# Side-chain swaps in a nanobody against Bradyrhizobium PhoB

The target is PhoB, an OmpR-family response regulator of the phosphate regulon, from an unclassified Bradyrhizobium. The sequence used may represent just one domain.

Target sequence: MEVPKNQASKQLSDGDEQSNSARVACSRDHLEFLDVVMDVRTQRVSRSGRPIKMRPVEFRLLQYFLEHPQQVFSRAELLSSIWGQHLHVVSRTVDVHVGRLRKALNKNGQPNCIRTVHSRGYSLDAQD

The site examined here spans helical residues around target P56, W83 and T93, the adjoining loops, and Q43 on a strand. The binder was a 121-residue nanobody, numbered sequentially rather than by an antibody scheme.

Starting binder: ELQLVESGGGLVQAGGSLTVSCAASGSISGIAAMGWSRQAPGKERELVAEILDDGSTGYADTVKGRFTISRDNAKNTLYLQMNSLKPEDTAMYYCAALVENDERFTIPAYWGQGTQVTVSG

This is the structural model for those sequences.
């Protein structure tokens, strides 16, 4: 039995798998990568502290990226995650929604953080 | 509630042409995309063509150059013009719509009951 402590954040003290350069802080209701922050419970997104309005498709797409930062997803994986495995939409629908997501995230001149990985798909990543 | 009804299917000879239609009625606001899928006996349903709310279109490789999707917004009707038909195009053709629901923050899909296209040859 650990010492009975006042609160939880000590369980994630300095010894954990923290310390990546992109500082990822994720919970069920709070997702974050770089300056992009999402509150899943209230369905609010901000970038650099400024609220961003999103349509449902782009919100769910961003949520999926934030749950797996830096992971490369194919168009098929994104389609399956957002619309379910029984919706067979052509890959062009994903490209349009990624484009709309980029426009929303970059609206105030911020750097692009949705990287196109040629012939592979898309990733939430600081390098694009 | 959104309702989709397909029509225009039938029997056609190989090399021929056919147009199928999909009439949308009911709660038509929020449609983000519409499209046509097909299912041949014993095979999985495959998307054939789609049209997004900005008018852009996409096609499966197997139908490019032969099929054309279009939408008449005044009639709330989606069309698929099929030319140079092959026996491999024989399938049940389904109309689908993706609807964004801002209140529930969901993206439900709605399907018609299908119209049969049979290409003899």
């Amino acid at each position: 039995m650990e010492v009975p402590k006042n609160q939880a954040s000590k369980q994630l003290s300095d010894g954990d798998e923290q310390s990546n350069s992109a500082r990822v802080a994720c919970s069920r209701d709070h997702l974050e990568f770089l300056d992009v922050v999402m509150d899943v419970r209230t369905q609010r997104v901000s970038r650099s502290g400024r609220p961003i309005k999103m349509r449902p498709v782009e919100f769910r797409l961003l949520q999926y990226f934030l749950e797996h930062p830096q992971q490369v997803f194919s168009r098929a994986e994104l389609l399956s995650s957002i619309w379910g495995q029984h919706l067979h939409v052509v890959s062009r629908t994903v490209d349009v929604h990624v484009g709309r997501l980029r426009k929303a995230l970059n609206k105030n001149g911020q750097p692009n953080c949705i990287r196109t990985v040629h012939s592979r798909g898309y990733s939430l990543d600081a390098q694009d | 509630e959104l309702q989709l009804v397909e029509s225009g299917g039938g029997l056609v000879q190989a090399g021929g042409s056919l147009t199928v239609s999909c009439a949308a009625s009911g709660s038509i606001s929020g449609i983000a995309a519409m499209g046509w899928s097909r299912q041949a006996p014993g095979k999985e349903r495959e998307l054939v063509a789609e049209i997004l709310d900005d008018g852009s279109t996409g096609y499966a490789d197997t139908v490019k150059g032969r099929f054309t999707i279009s939408r008449d917004n005044a009639k709330n009707t989606l069309y698929l013009q099929m030319n140079s038909l092959k026996p491999e195009d024989t399938a049940m053709y389904y109309c689908a719509a993706l609807v964004e629901n801002d209140e529930r923050f969901t993206i439900p899909a709605y399907w018609g009951q299908g119209t049969q296209v049979t290409v003899s040859g």

All structures and binding outcomes here were computed, and none was measured.

## E50L/A109D

The first candidate removed a negative charge from CDR2 and added one to CDR3. The starting binder had no reliable placement on the target, so E50 and A109 had no assignable partners. The predicted interaction suffered. The variant could not be placed reliably either, leaving no contacts to explain why, and the start remained the running best.

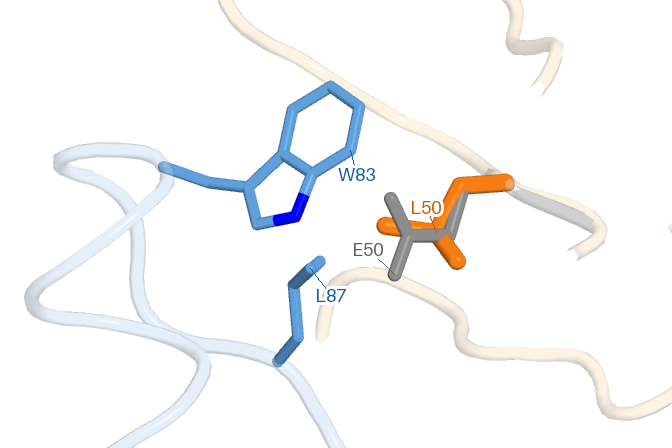
E50L near target W83 and L87, with the old binder laid onto the new pose, the old side chain gray, the new one orange and target residues blue. Here and below, any dashes link polar atoms that lie close in one sampled model; the description keeps to bonds found in a majority of the models.

## G58Q/D102F

G58 in CDR2 became glutamine and D102 in CDR3 became phenylalanine, again with no prior contacts to go on. Applied to this binder, the pair was predicted to be highly beneficial for binding, and it became the running best.

A credible pose emerged, with F102 against target R55 and P56, and Q58 grazing target R92 and T93. An aromatic ring plausibly suits the surface of a proline and an arginine's long stem, although neither swap was tested alone.

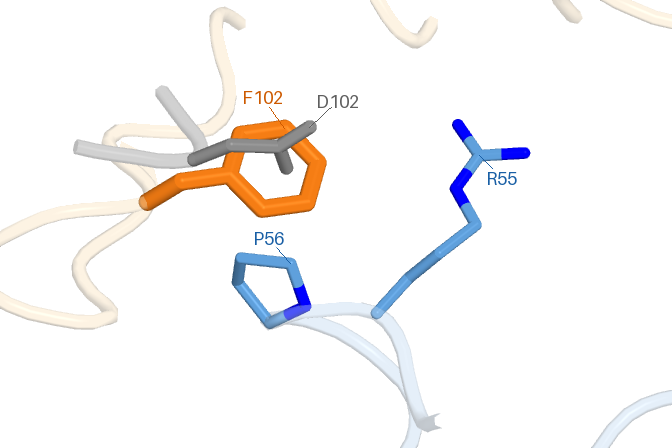
D102F beside target R55 and P56.

## L52K/N101S

L52 in CDR2 had rested on target V96, while N101 in CDR3 only brushed target P56. With L52K/N101S, the binder was expected to bind far less avidly, and no dependable pose remained. Lysine probably fits poorly against a hydrophobic valine with target R100 nearby, though the serine may have contributed.

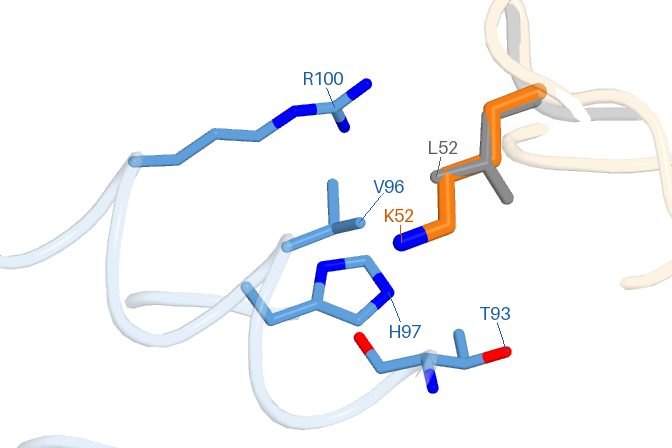
L52K laid onto the earlier pose, with target T93, V96, H97 and R100.

## Q58N/L98I

This candidate shortened Q58, which skimmed target R92 and T93, and reshaped CDR3's L98, which leaned on target W83. The swaps left it about as good a binder in the model, and were not kept. N58 and I98 retained the same partners, which likely explains the indifference.

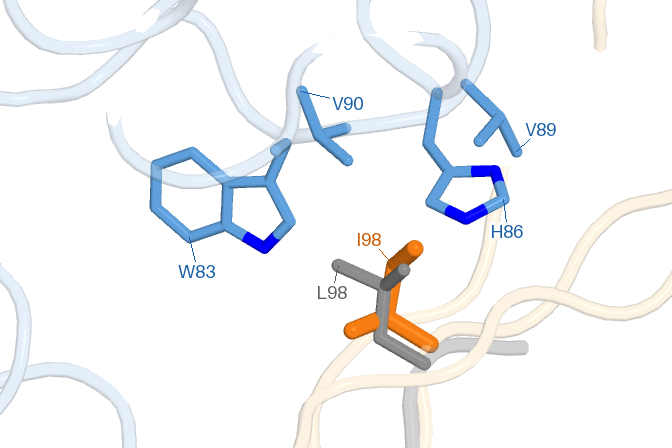
L98I among target W83, H86, V89 and V90.

## E100Y/F105W

Both swaps were in CDR3. E100 had lain along target R55, P56 and V57, forming a salt bridge to the arginine and a hydrogen bond to the valine's backbone, despite the like charge of nearby target E58. F105 had nestled against target Q43, P56 and F59.

The modelled interaction suffered badly, and the pose became uncertain. Tyrosine cannot replace a salt bridge, and tryptophan may have been too bulky, so either could be responsible.

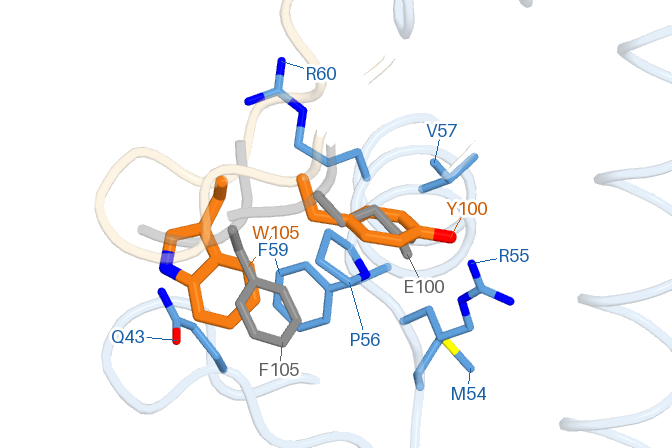
E100Y/F105W overlaid on the earlier pose, with target Q43, R55, P56, V57 and F59.

## E100R/F102Y

Here E100, the partner of target R55, had its charge reversed, and F102, lying on target R55 and P56, gained a hydroxyl. The pair was predicted to be severely detrimental to binding. No trustworthy complex formed. Repulsion between the new arginine and target R55 is a reasonable suspect, though the hydroxyl's effect was not separated.

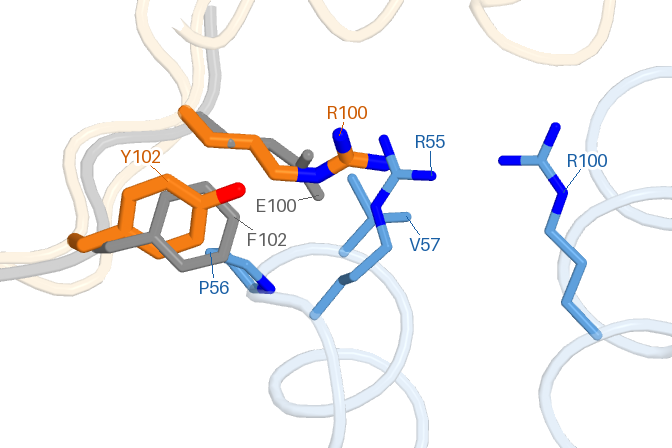
E100R/F102Y overlaid on the earlier pose, with target R55, P56, V57 and R100.

## E100F/F105H

Phenylalanine replaced the glutamate that bridged to target R55, and histidine replaced the ring against target Q43, P56 and F59. With these swaps, the binder was predicted to bind much less avidly, and it lacked a convincing pose. Hydrophobic bulk at 100 may be no substitute for a carboxylate, and histidine offers a smaller, more polar packing surface at 105.

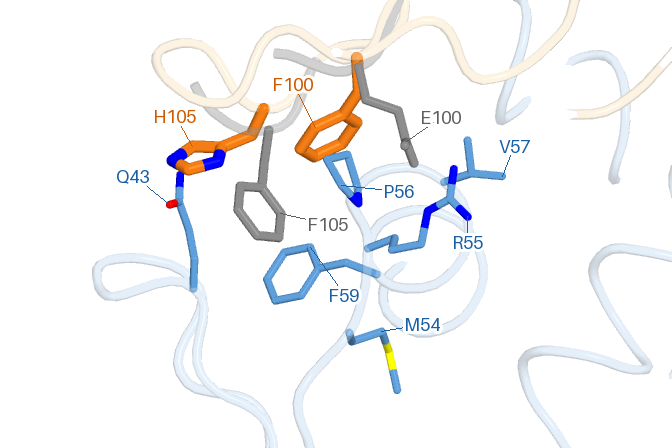
E100F/F105H laid onto the earlier pose, with target Q43, R55, P56, V57 and F59.

## E50S/D53Y

In CDR2, E50 had hydrogen-bonded to target T93, and D53 had formed salt bridges with target R55 and R100. E50S/D53Y left a far weaker predicted binder with no settled placement. Tyrosine would give up both charge pairs, and serine may be too short to reach the threonine.

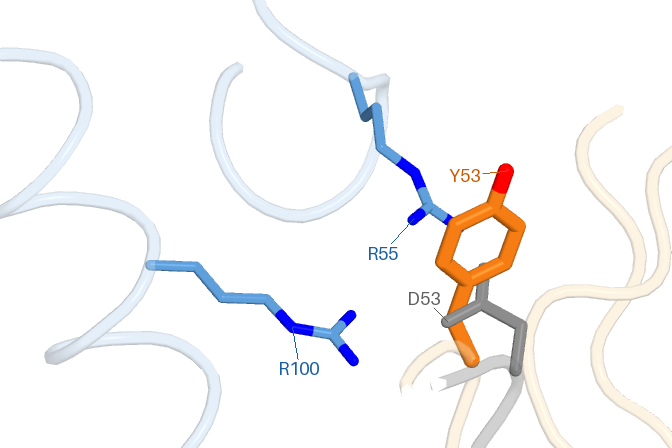
D53Y superimposed on the earlier pose, with target R55 and R100.

## L98F/E100Y

Aromatic rings replaced L98, which touched target W83, and E100, which held target R55 and the backbone of target V57. The computed interaction suffered heavily, and new contacts could not be assigned. Losing the carboxylate again offers the simplest explanation, with crowding at 98 also possible.

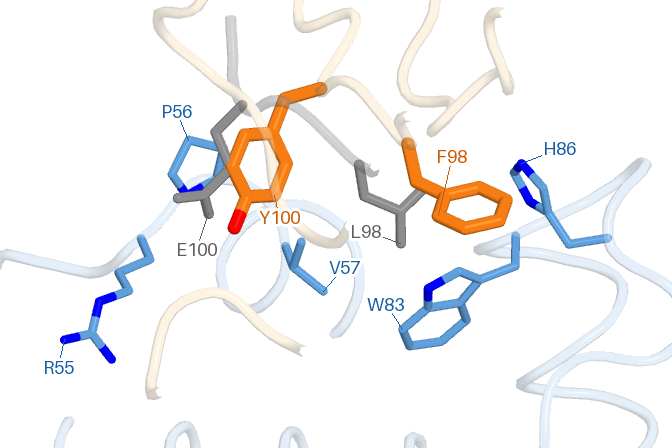
L98F/E100Y with target R55, P56, V57, W83 and H86.

## F105Y/A109W

F105, against target Q43, P56 and F59, gained a hydroxyl, while A109, against target H86, grew into tryptophan. Applied to this binder, the pair was predicted to be beneficial, and it joined G58Q/D102F in the running best.

Y105 kept the ring's packing and added a hydrogen bond to the backbone of target M54. W109 hydrogen-bonded to the backbone of target W83 and lay against target L87. The pose shifted, settling binder Q58 onto target R92 and binder I107 onto target I82, while binder L98 drew back from target W83. Either new hydrogen bond, or the repositioning itself, could account for the gain.

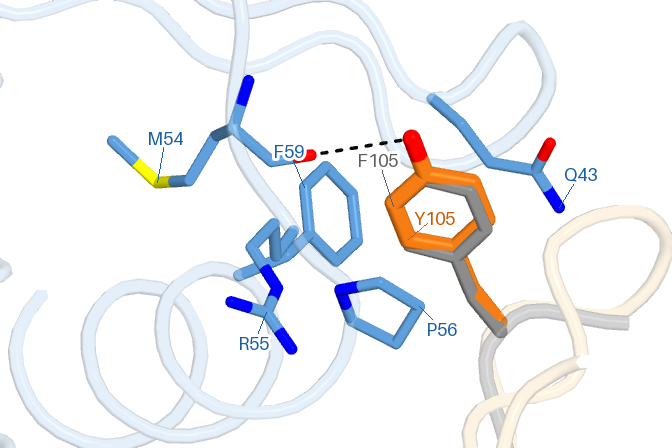
F105Y with target Q43, M54, R55, P56 and F59.

## L52I/L98V

Two leucines became beta-branched residues: L52, on target V96, and L98, now only grazing target V57 and W83. With L52I/L98V, the binder was expected to bind far less avidly.

I52 still met target V96 and V98 pressed on target W83, so the local contacts do not explain the loss. However, the pose moved, and binder I107 lost its packing on target P56 and I82. Small changes of shape may thus have disturbed the fit elsewhere.

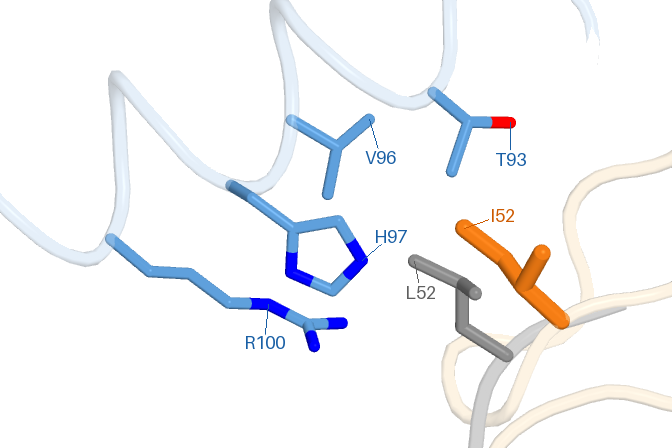
L52I with target T93, V96, H97 and R100.

## E50K/Y105R

Positive charges replaced E50, bonded to target T93, and Y105, which engaged target Q43, M54, P56 and F59. The swaps left a much weaker binder in the prediction, without a reliable pose. Added cations probably suit this arginine-rich site poorly, and the aromatic ring at 105 was sacrificed too.

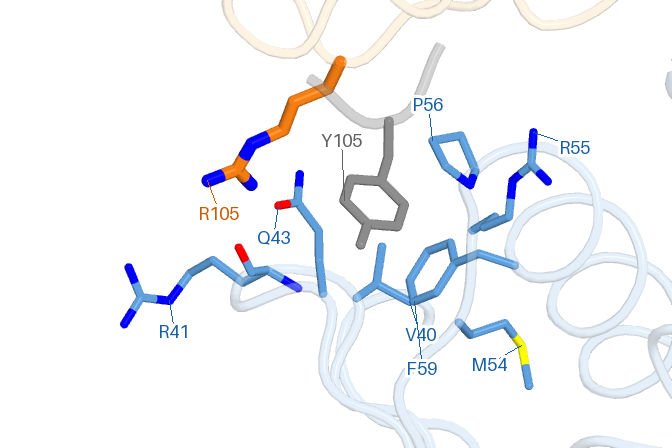
Y105R laid onto the earlier pose, with target R41, Q43, M54, R55, P56 and F59.

## Y105F/W109Y

This candidate altered both rings that hydrogen-bonded to the target backbone, Y105 at target M54 and W109 at target W83. The predicted interaction was essentially unaffected, and the running best stayed.

In a shifted pose, F105 kept its packing and made a backbone hydrogen bond to target R60. Y109 merely brushed target H86, and binder W111 came off target L87. The two original hydrogen bonds therefore seem dispensable, perhaps because the new arrangement compensated.

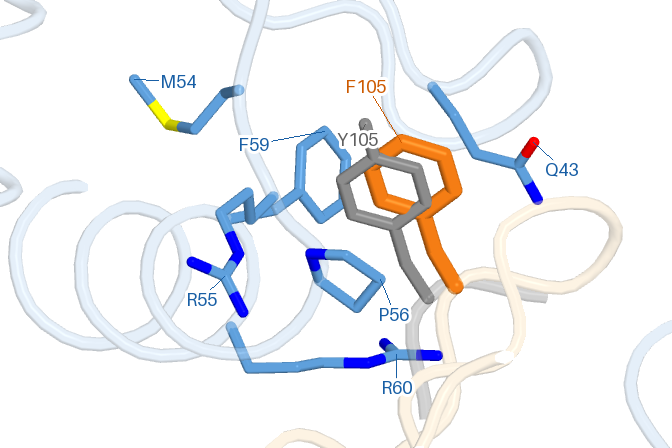
Y105F with target Q43, M54, P56, F59 and R60, the old binder laid onto the new pose.

## E100M/R104S

Methionine replaced E100, the salt-bridge partner of target R55, and serine replaced CDR3's R104, which scarcely reached target Q43. The pair was predicted to be strongly detrimental, and the complex lost its defined pose. Since R104 made so little contact, the missing carboxylate is the likelier cause.

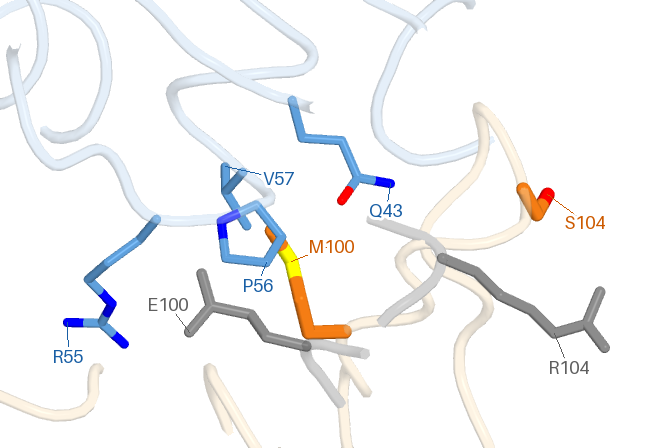
E100M/R104S overlaid on the earlier pose, with target Q43, R55, P56 and V57.

## N101F/W109Y

N101 had skimmed target P56, while W109 engaged target W83 and L87. With N101F/W109Y, the binder was expected to bind less avidly.

F101 still only skimmed the proline, and Y109 lightly touched target W83 and V89. Binder L47 and L98 gained packing on target V90 and W83 respectively, but binder E103 lost its backbone hydrogen bond to target Q43. W109Y had been tolerated alongside Y105F, which casts some suspicion on F101 or on this particular combination.

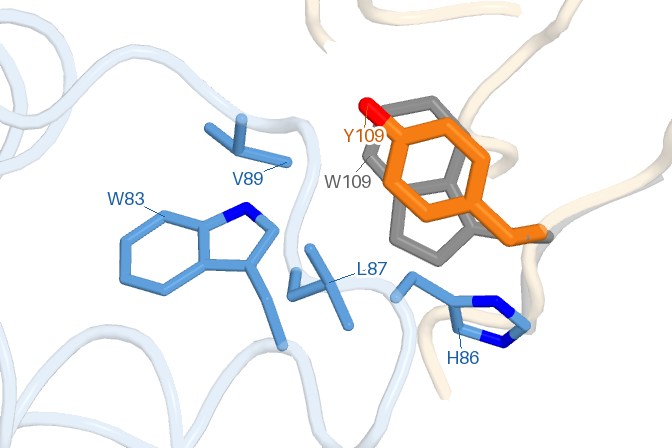
W109Y with target W83, H86, L87 and V89.

## Q58S/I107L

Q58 had rested on target V90 and R92, and CDR3's I107 on target P56, V57 and I82. Q58S/I107L left a weaker predicted binder. The pose shifted, with S58 making only glancing contacts and L107 trading target I82 for target R60. Serine's shorter reach or leucine's different branching may have loosened the fit.

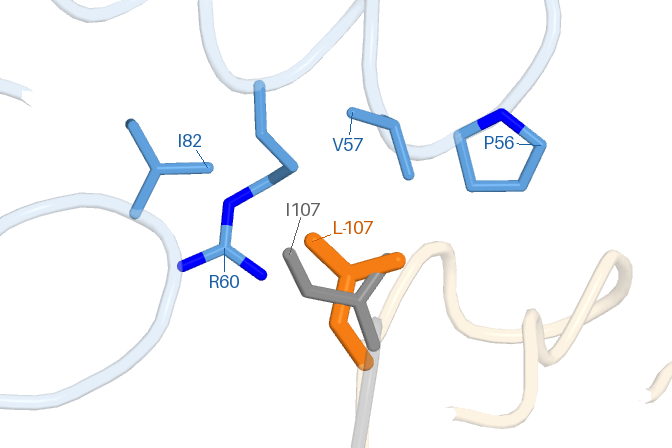
I107L with target P56, V57, R60 and I82.

## A33L/R104T

A33 in CDR1 had no consistent target contact, and R104 only grazed target Q43. The predicted interaction benefited, and both swaps were kept.

L33 just reached target T93. T104 made a backbone hydrogen bond to target Q43, while binder E103 lost its own. These modest changes hardly explain the gain, though shedding a positive charge near a basic surface may have helped.

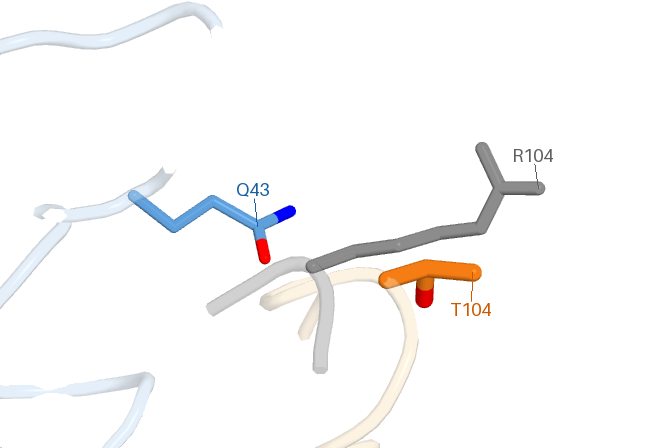
R104T beside target Q43, with the old binder laid onto the new pose.

## The resulting design and what the target favors

The overall best was A33L/G58Q/D102F/R104T/F105Y/A109W. It was predicted to bind far better than the start, with moderate confidence in its interface.

Final binder: ELQLVESGGGLVQAGGSLTVSCAASGSISGIALMGWSRQAPGKERELVAEILDDGSTQYADTVKGRFTISRDNAKNTLYLQMNSLKPEDTAMYYCAALVENFETYTIPWYWGQGTQVTVSG

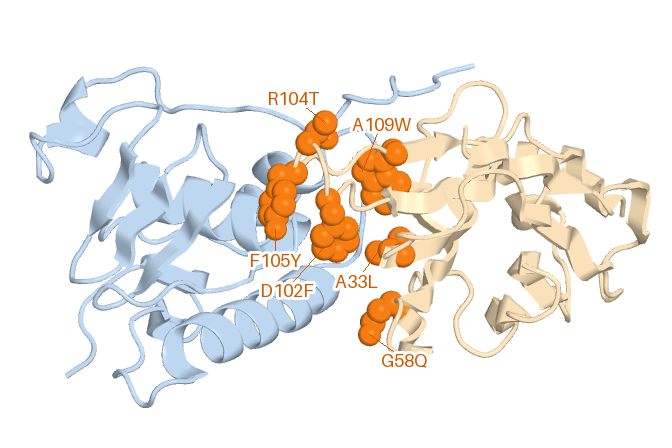
The whole final complex, with the target pale blue, the binder pale orange and side chains that differ from the start as orange spheres.

The predictions favor acidic binder residues facing the target's arginines: E100 at target R55, D53 at target R55 and R100, and D54 at target R100. Binder E50 adds a hydrogen bond to target T93. Every candidate that replaced E100 fared far worse, although each carried a second swap.

Around those charges, they favor aromatic rings in CDR3: F102 over target R55 and P56, tyrosine or phenylalanine at 105 against target P56 and F59, and tryptophan at 109 by target W83 and L87, where tyrosine was tolerated in one pairing. The fit is completed by L52 on target V96, I107 on target P56, V57 and I82, Q58 on target V90 and R92, framework L47 on target V89 and V90, and the backbone bond from T104 to target Q43.

The predictions argue against removing the interface acids or adding positive charge opposite this site. They also suggest caution with seemingly conservative aliphatic swaps, since the candidates carrying L52I/L98V and Q58S/I107L both shifted the pose and lost ground.